# A nanobody against a helical patch on a nucleotidyltransferase domain

A glutamate sat on a helix at this site, its charged side chain close to a hydrophobic patch of leucine, valine and isoleucine. It belonged to the target, a polymerase beta nucleotidyltransferase domain-containing protein from unclassified Candidatus Dependentiae. The binder was a 113-residue nanobody. Nothing was measured in a lab: the structures were predicted, and each outcome was judged from the computed interface.

Target sequence: MHCSIKMETKMLKNIDEKTKKKIIDLISVILPEAQIYLFGSRARQDFRQSSDIDIALNTGEMIDFGIMLEIKDVLNATNIPQKIDVVDMNLISKEMRAEIEAEGILWKK

Starting nanobody: DVQLVESGGGLVQPGGSLRLSCAASESLPSSIIMAWYRQGPGEQRELVAVIINPRDIYYADSVKGRFTISRDNAKNMVYLLMSNLRPEDTAVYYCNRLGHKPWGQGTQVTVSS

This is the structural model for those sequences.
């Protein structure tokens, strides 16, 4: 019981809830069908406050380049201080996809 | 289908101002997120400003402090007030709903000495 509580607490502190909600909401307006994962150092609990926010999107197929650019543009226009990196799970290497599937945190189904 | 028509572009000297207008053919719910984009010669279309609601307004770094987006829901209008214009602001400007694919004709802004 103590180990489970500690692990959940660590994962709950990887990003503040207002920032998480804003990212989910803006992506969902543009691409409502996408699954959204947090991955990278923040998902691994191996991050600094200045660390990037690494986001992976999955629609089951390759996402249109123009749509990906719009998502990146709107997220970068926000006042979120961290750099936000967005990748398409259907375009990344097998190794990176396996990392996200193993260590990623599902933010939106 | 709601049609969006951009207007107010023109030729202006550096340091000048313009107000662009975006007229919707019918009322859009206030929950619809509206944005201005621009596309310069040989460049990809880029986001300029987003108005999610009156408290959530965001700008590209290149235009912060110079451009102001606003929305008048009673008139079905979105505006972009551009101040202190620079030659690099030269582009065709488009308004659209965030994430919507069909684009209007846009309005040309040319900033030239």

Numbering runs sequentially along each chain and follows no antibody scheme. At the start, that glutamate, target E70, took hydrogen bonds from the nanobody's framework Y37 and from the backbone of G99 in CDR3. Neighbouring L98 lay against target V29, I30, E70 and V74, and framework L47 against target D73 and V74. In CDR2, I52 met target L26, while Y58 reached target K22, A77, T78 and N79. Each variant was built on the working design, the best so far, and compared with it. All swaps were in the nanobody.

## 1. Y58H

With Y58H in CDR2, predicted affinity was far higher, and the swap was carried forward. The tyrosine had hydrogen-bonded to target K22 and rested against A77, T78 and N79. Histidine kept the hydrogen bond and the A77 and T78 contacts, but lay against K22 instead of N79. The backbone of binder L47 also gained a hydrogen bond to target D73, suggesting that the smaller ring let the nanobody settle closer.

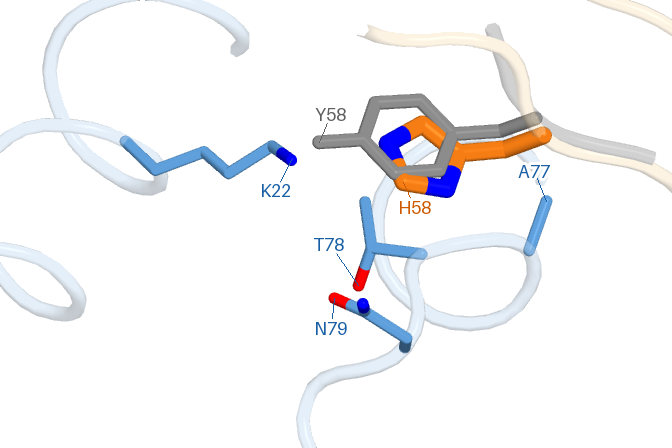
Y58H beside target K22, A77, T78 and N79, with the old side chain in gray, the new one in orange and target residues in blue. Only one of the repeated predictions is pictured each time, with dashes for its possible hydrogen bonds; the text counts only contacts that most of the models share.

## 2. G99I

The CDR3 swap G99I ranked far lower than the working design. Glycine had offered its backbone to target E70, whereas the isoleucine variant could not be placed reliably on the target. A branched side chain may have crowded that close approach.

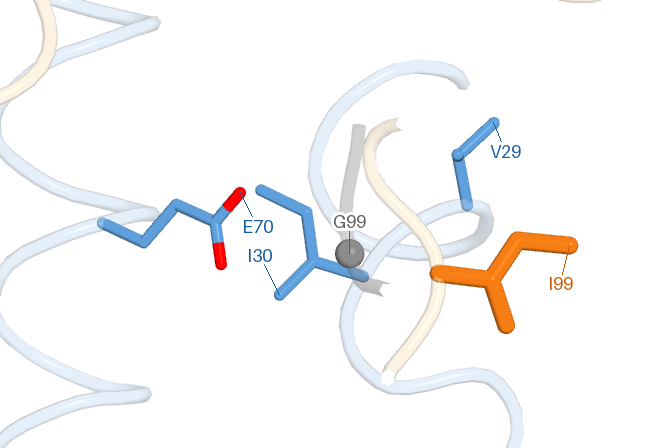
G99I laid onto the earlier pose, near target V29, I30 and E70.

## 3. I33W/H58Y

I33W/H58Y was predicted to bind far more weakly. In CDR1, I33 had only grazed target L26 and V29, and tryptophan made fuller contact with both. The restored tyrosine kept target A77 and T78 but lost K22. Elsewhere, binder Q44 came away from target L69, binder I52 left target L26, and the working design's salt bridge from D56 to target K22 broke. Undoing Y58H probably contributed, though the tryptophan's share could not be separated.

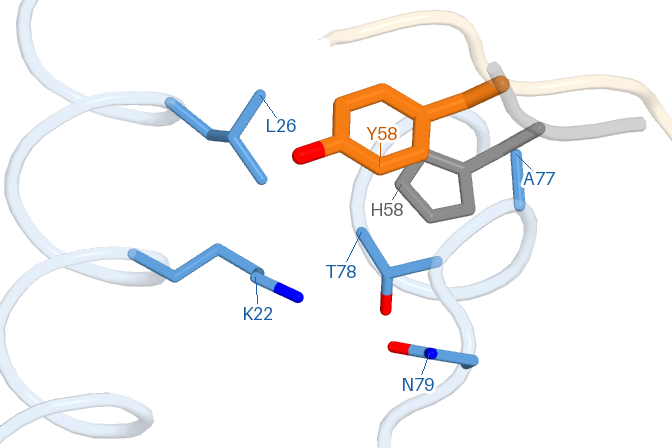
H58Y with target K22, L26, A77, T78 and N79.

## 4. I52M

I52M, in CDR2, scored far below the working design. Both side chains lay against target L26, so the contacts did not explain the drop. Possibly the stiffer, branched isoleucine fitted that leucine better than a long, flexible methionine.

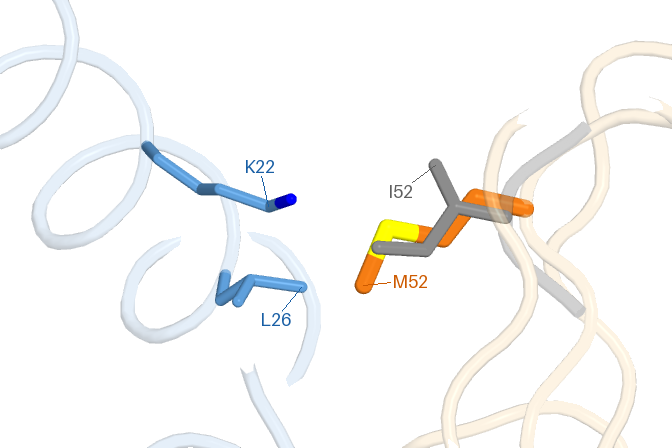
I52M beside target K22 and L26.

## 5. L98N/G99Y

Predicted affinity was far lower for the double CDR3 swap L98N/G99Y. Leucine had covered target V29, I30, E70 and V74, next to glycine's backbone bond to E70, and the variant gave no dependable binding geometry. A polar amide on a hydrophobic patch and a ring in place of glycine were both plausible causes.

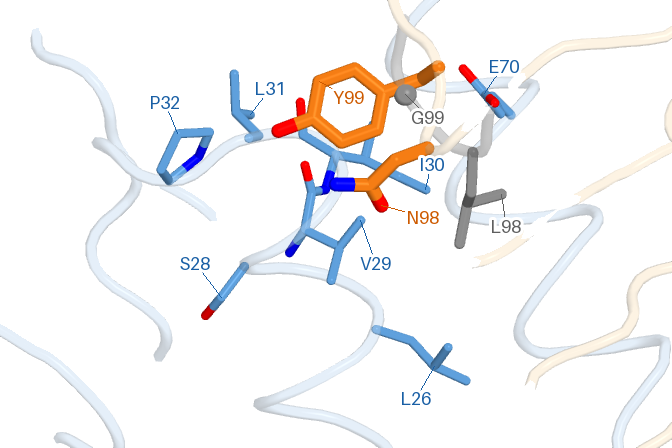
L98N/G99Y superimposed on the earlier pose, with target residues including L26, V29, I30 and E70.

## 6. Y59R/G99V

The Y59R/G99V variant ranked far lower. Y59 in CDR2 had merely brushed target A77, while G99 had bonded to target E70. With both replaced, the nanobody's position was uncertain. Valine branches as isoleucine does, which made it the likelier cause, but neither swap was tested alone.

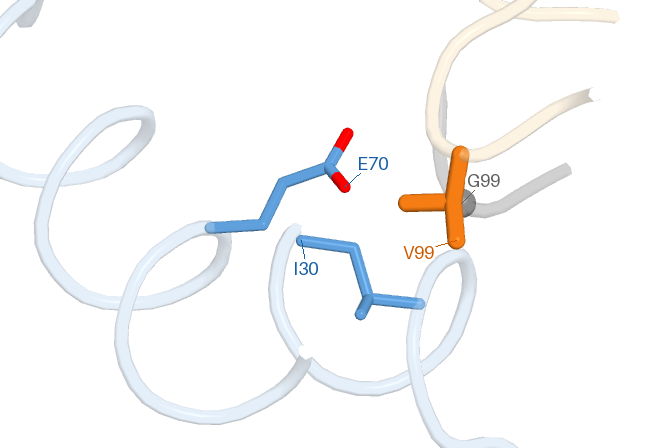
G99V near target I30 and E70.

## 7. Y59F

Y59F scored about level with the working design and was not kept. Phenylalanine skimmed target A77 just as tyrosine had, although binder L47 lost its contact with target V74. The hydroxyl appeared to add little at this edge of the interface.

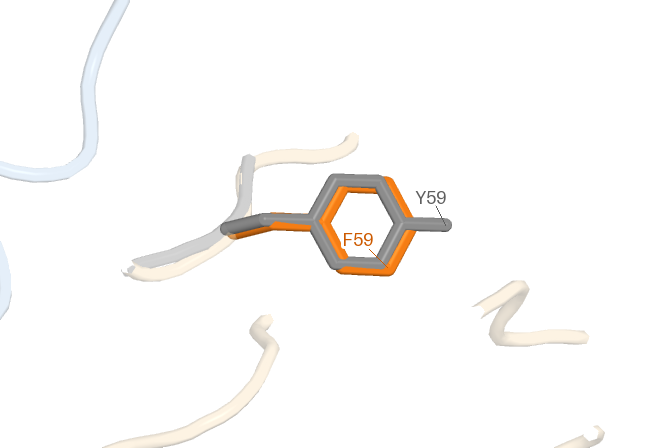
Y59F, with no target residue close enough to be drawn.

## 8. D56T

With D56T in CDR2, the nanobody was predicted to bind far more weakly. Aspartate had formed a salt bridge with target K22, and the threonine variant yielded no trustworthy complex. A neutral hydroxyl cannot replace a carboxylate's charge, so the lost ion pair was a reasonable explanation.

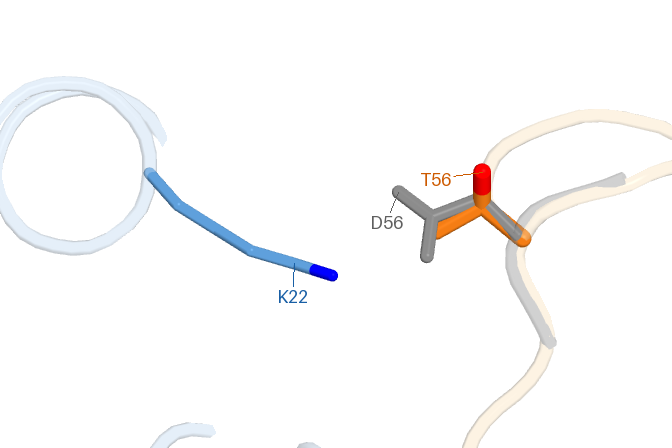
D56T laid onto the earlier pose, opposite target K22.

## 9. L98F

L98F ranked far lower than the working design. Leucine had nestled among target V29, I30, E70 and V74, but with phenylalanine the arrangement was unresolved. Since both are hydrophobic, this spot seemed to select for size and shape, with a broad, rigid ring fitting poorly between the helices.

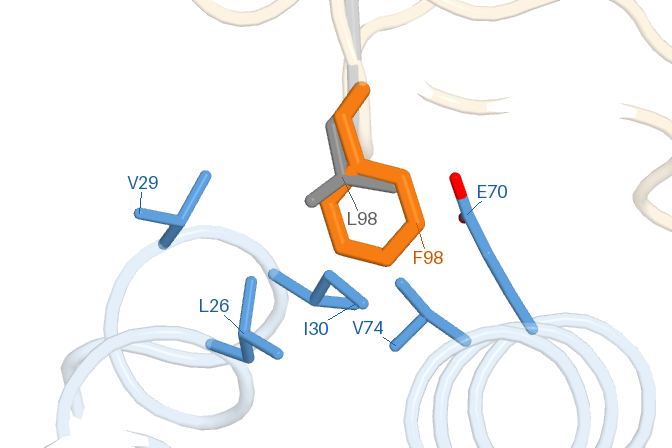
L98F overlaid on the earlier pose, among target L26, V29, I30, E70 and V74.

## 10. G99A

G99A scored far below the working design. In place of the complex with its backbone bond to target E70, there was only an uncertain placement. Alanine adds just a methyl group, so either there was almost no room here or the loop needed a backbone conformation that glycine adopts most easily.

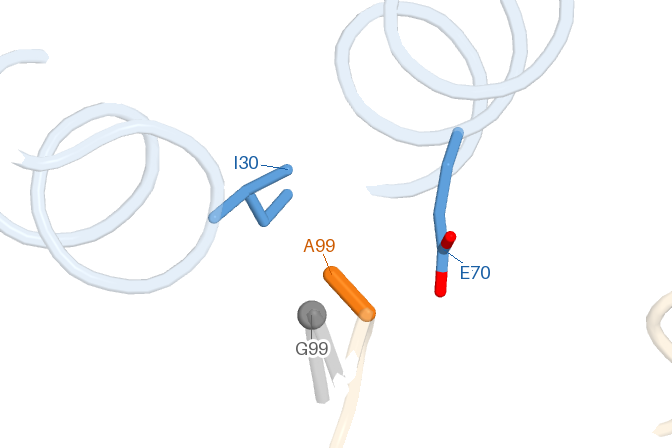
G99A beside target I30 and E70.

## 11. H58Y/G99A

For H58Y/G99A, predicted affinity was far lower. Histidine had engaged target K22, A77 and T78, and glycine target E70, but the new contacts could not be read reliably. Each replacement had already fared worse in a single comparison, and together they showed no sign of compensating.

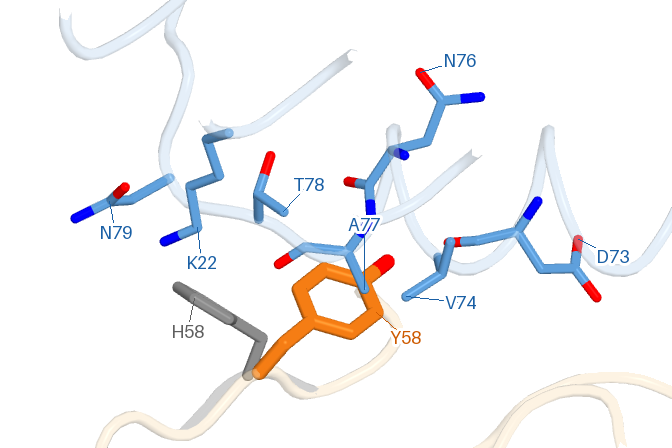
H58Y laid onto the earlier pose, with target residues including K22, A77, T78 and N79.

## 12. H58E

H58E was predicted to bind far more weakly. Glutamate might in principle have paired with target K22, histidine's hydrogen-bond partner, yet no convincing complex emerged. Taken with the tyrosine result, this suggested that a compact ring against target A77 and T78 mattered more than an opposite charge.

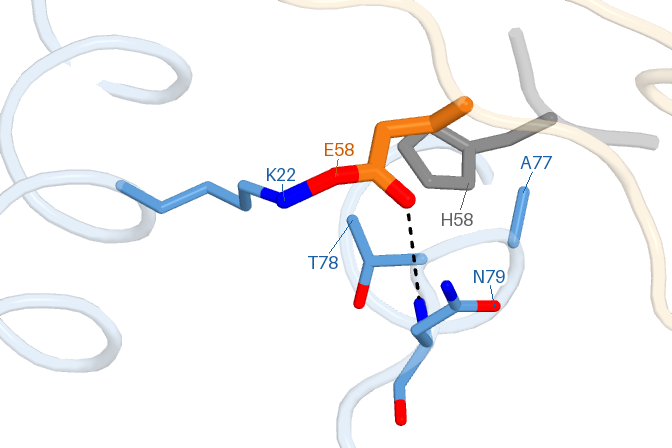
H58E with target K22, A77, T78 and N79.

## 13. V50G/G99E

V50G/G99E ranked far lower. V50 in CDR2 had lightly touched target V74, G99 had bonded to target E70, and the variant had no well-defined position. One swap removed hydrophobic surface, while the other would have set a negative charge near E70. Either could have hurt.

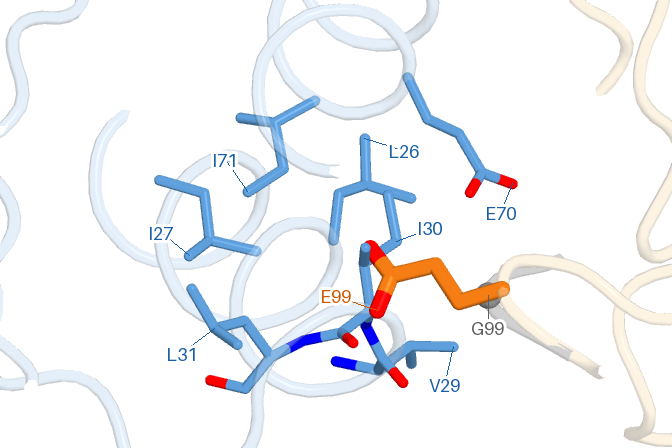
G99E superimposed on the earlier pose, with target residues including V29, I30, E70 and I71.

## 14. G99Y

On its own, G99Y scored far below the working design. The nanobody could not be placed with confidence, so nothing clearly succeeded glycine's bond to target E70. Tyrosine alone was thus enough for a drop like that of L98N/G99Y, leaving the effect of L98N unknown.

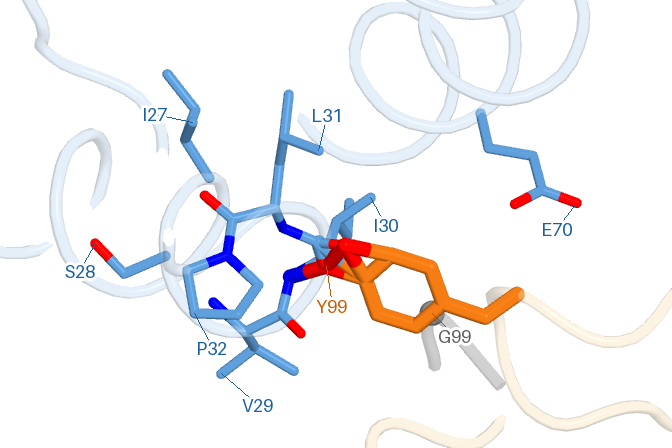
G99Y near target I27 through P32 and E70.

## 15. G99H

Predicted affinity was far lower with G99H. Although histidine can hydrogen-bond to a carboxylate, no reliable geometry showed it replacing glycine's link to target E70. Small, branched, aromatic and polar replacements had all fared alike, which pointed to space or backbone shape as the constraint.

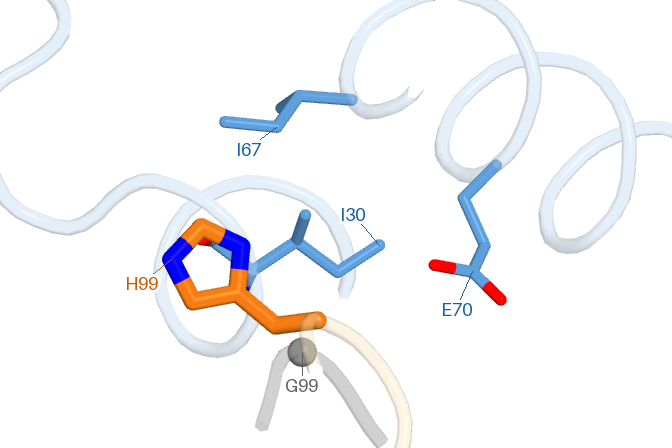
G99H beside target I30, I67 and E70.

## 16. I33M

The CDR1 swap I33M ranked far lower. Isoleucine had made glancing contact with target L26 and V29. Methionine pressed against V29, while binder L98 lost its contact with target E70. The longer chain may have nudged CDR3 aside, and as in the tryptophan variant, fuller contact here came with a loss elsewhere.

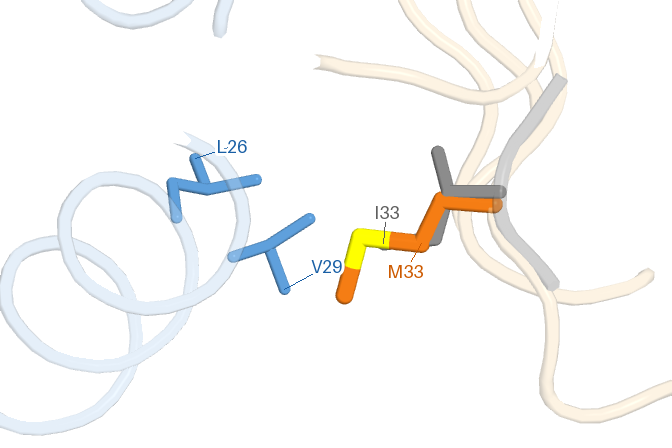
I33M next to target L26 and V29.

## 17. Y59D

Y59D scored above the working design and was carried forward. Aspartate, like tyrosine, only brushed target A77, and the changes lay elsewhere. Binder V50 settled against target V74, and binder H58 gained target N79 while giving up both its hydrogen bond and its packing with target K22. Removing the ring, which Y59F had retained, may have let CDR2 reseat. The histidine's bond to K22 was apparently dispensable.

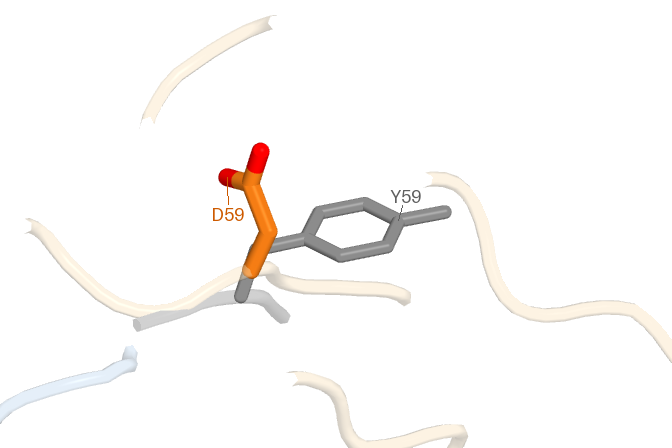
Y59D, with no target residue near enough to appear.

## 18. N53S/K101R

N53S/K101R was predicted to bind more tightly, and both swaps joined the working design. Position 53 in CDR2 had no consistent contact with the target before or after. Nor had K101 in CDR3, but arginine formed a salt bridge with target E70. Its longer reach and flat guanidinium group suit a carboxylate, offering a plausible explanation, although no variant separated the two swaps.

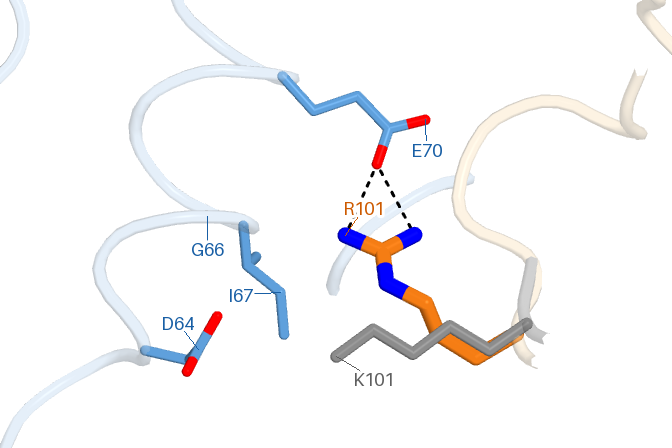
K101R with target D64, G66, I67 and E70.

## 19. D56L/D59G

D56L/D59G ranked far lower and was set aside. D56 had paired with target K22 and D59 had skimmed target A77, and without them the binding geometry was uncertain. Leucine cannot form the salt bridge, echoing D56T, but glycine might also have loosened CDR2.

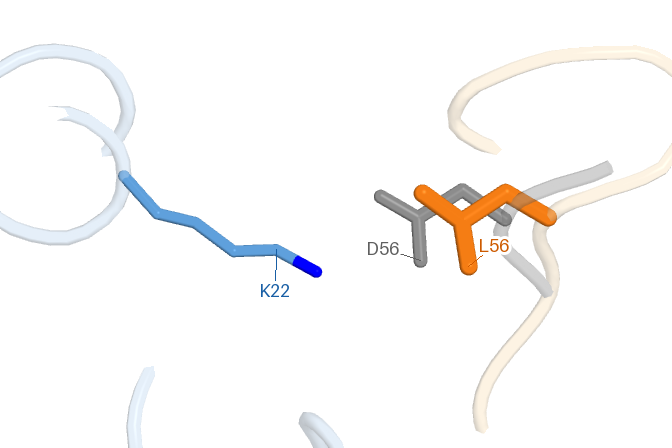
D56L laid onto the earlier pose, opposite target K22.

## The best design and what the target favored

The best design was variant 18, which carried N53S/Y58H/Y59D/K101R. It ranked far higher than the start, and its interface was predicted with confidence.

Final nanobody: DVQLVESGGGLVQPGGSLRLSCAASESLPSSIIMAWYRQGPGEQRELVAVIISPRDIHDADSVKGRFTISRDNAKNMVYLLMSNLRPEDTAVYYCNRLGHRPWGQGTQVTVSS

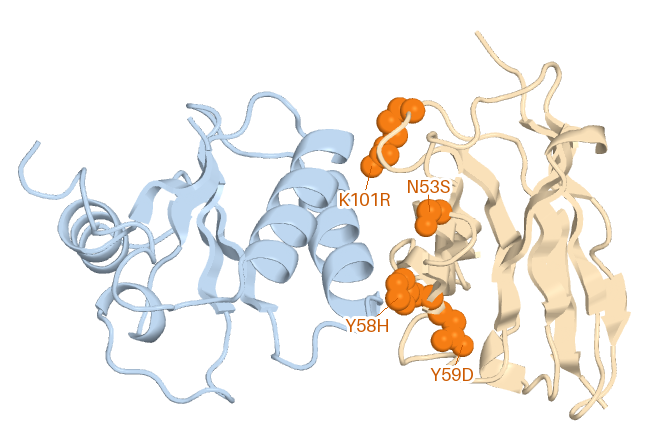
The whole final complex, with the target in pale blue, the binder in pale orange and side chains that differ from the start as orange spheres.

Around target E70, the predictions favored polar partners from the binder: a hydrogen bond from Y37, another from the G99 backbone, and a salt bridge from R101, which arrived together with S53. On the adjoining hydrophobic patch they favored branched aliphatic side chains, with binder L98 against target V29, I30 and V74, binder I52 against target L26, and binder V50 against target V74. Framework Q44 covered target F65 and L69, and framework L47 met target D73 and V74, though these two, like Y37, were never varied.

At the other end of the site, the predictions favored an aspartate at binder position 56 to pair with target K22, and a compact histidine at 58 against target A77, T78 and N79. Aspartate was preferred to an aromatic ring at binder position 59, probably for indirect reasons.

The binder changes to avoid, on these predictions, were any side chain at 99, phenylalanine at 98, methionine at 33 or 52, tyrosine or glutamate at 58, and loss of the negative charge at 56.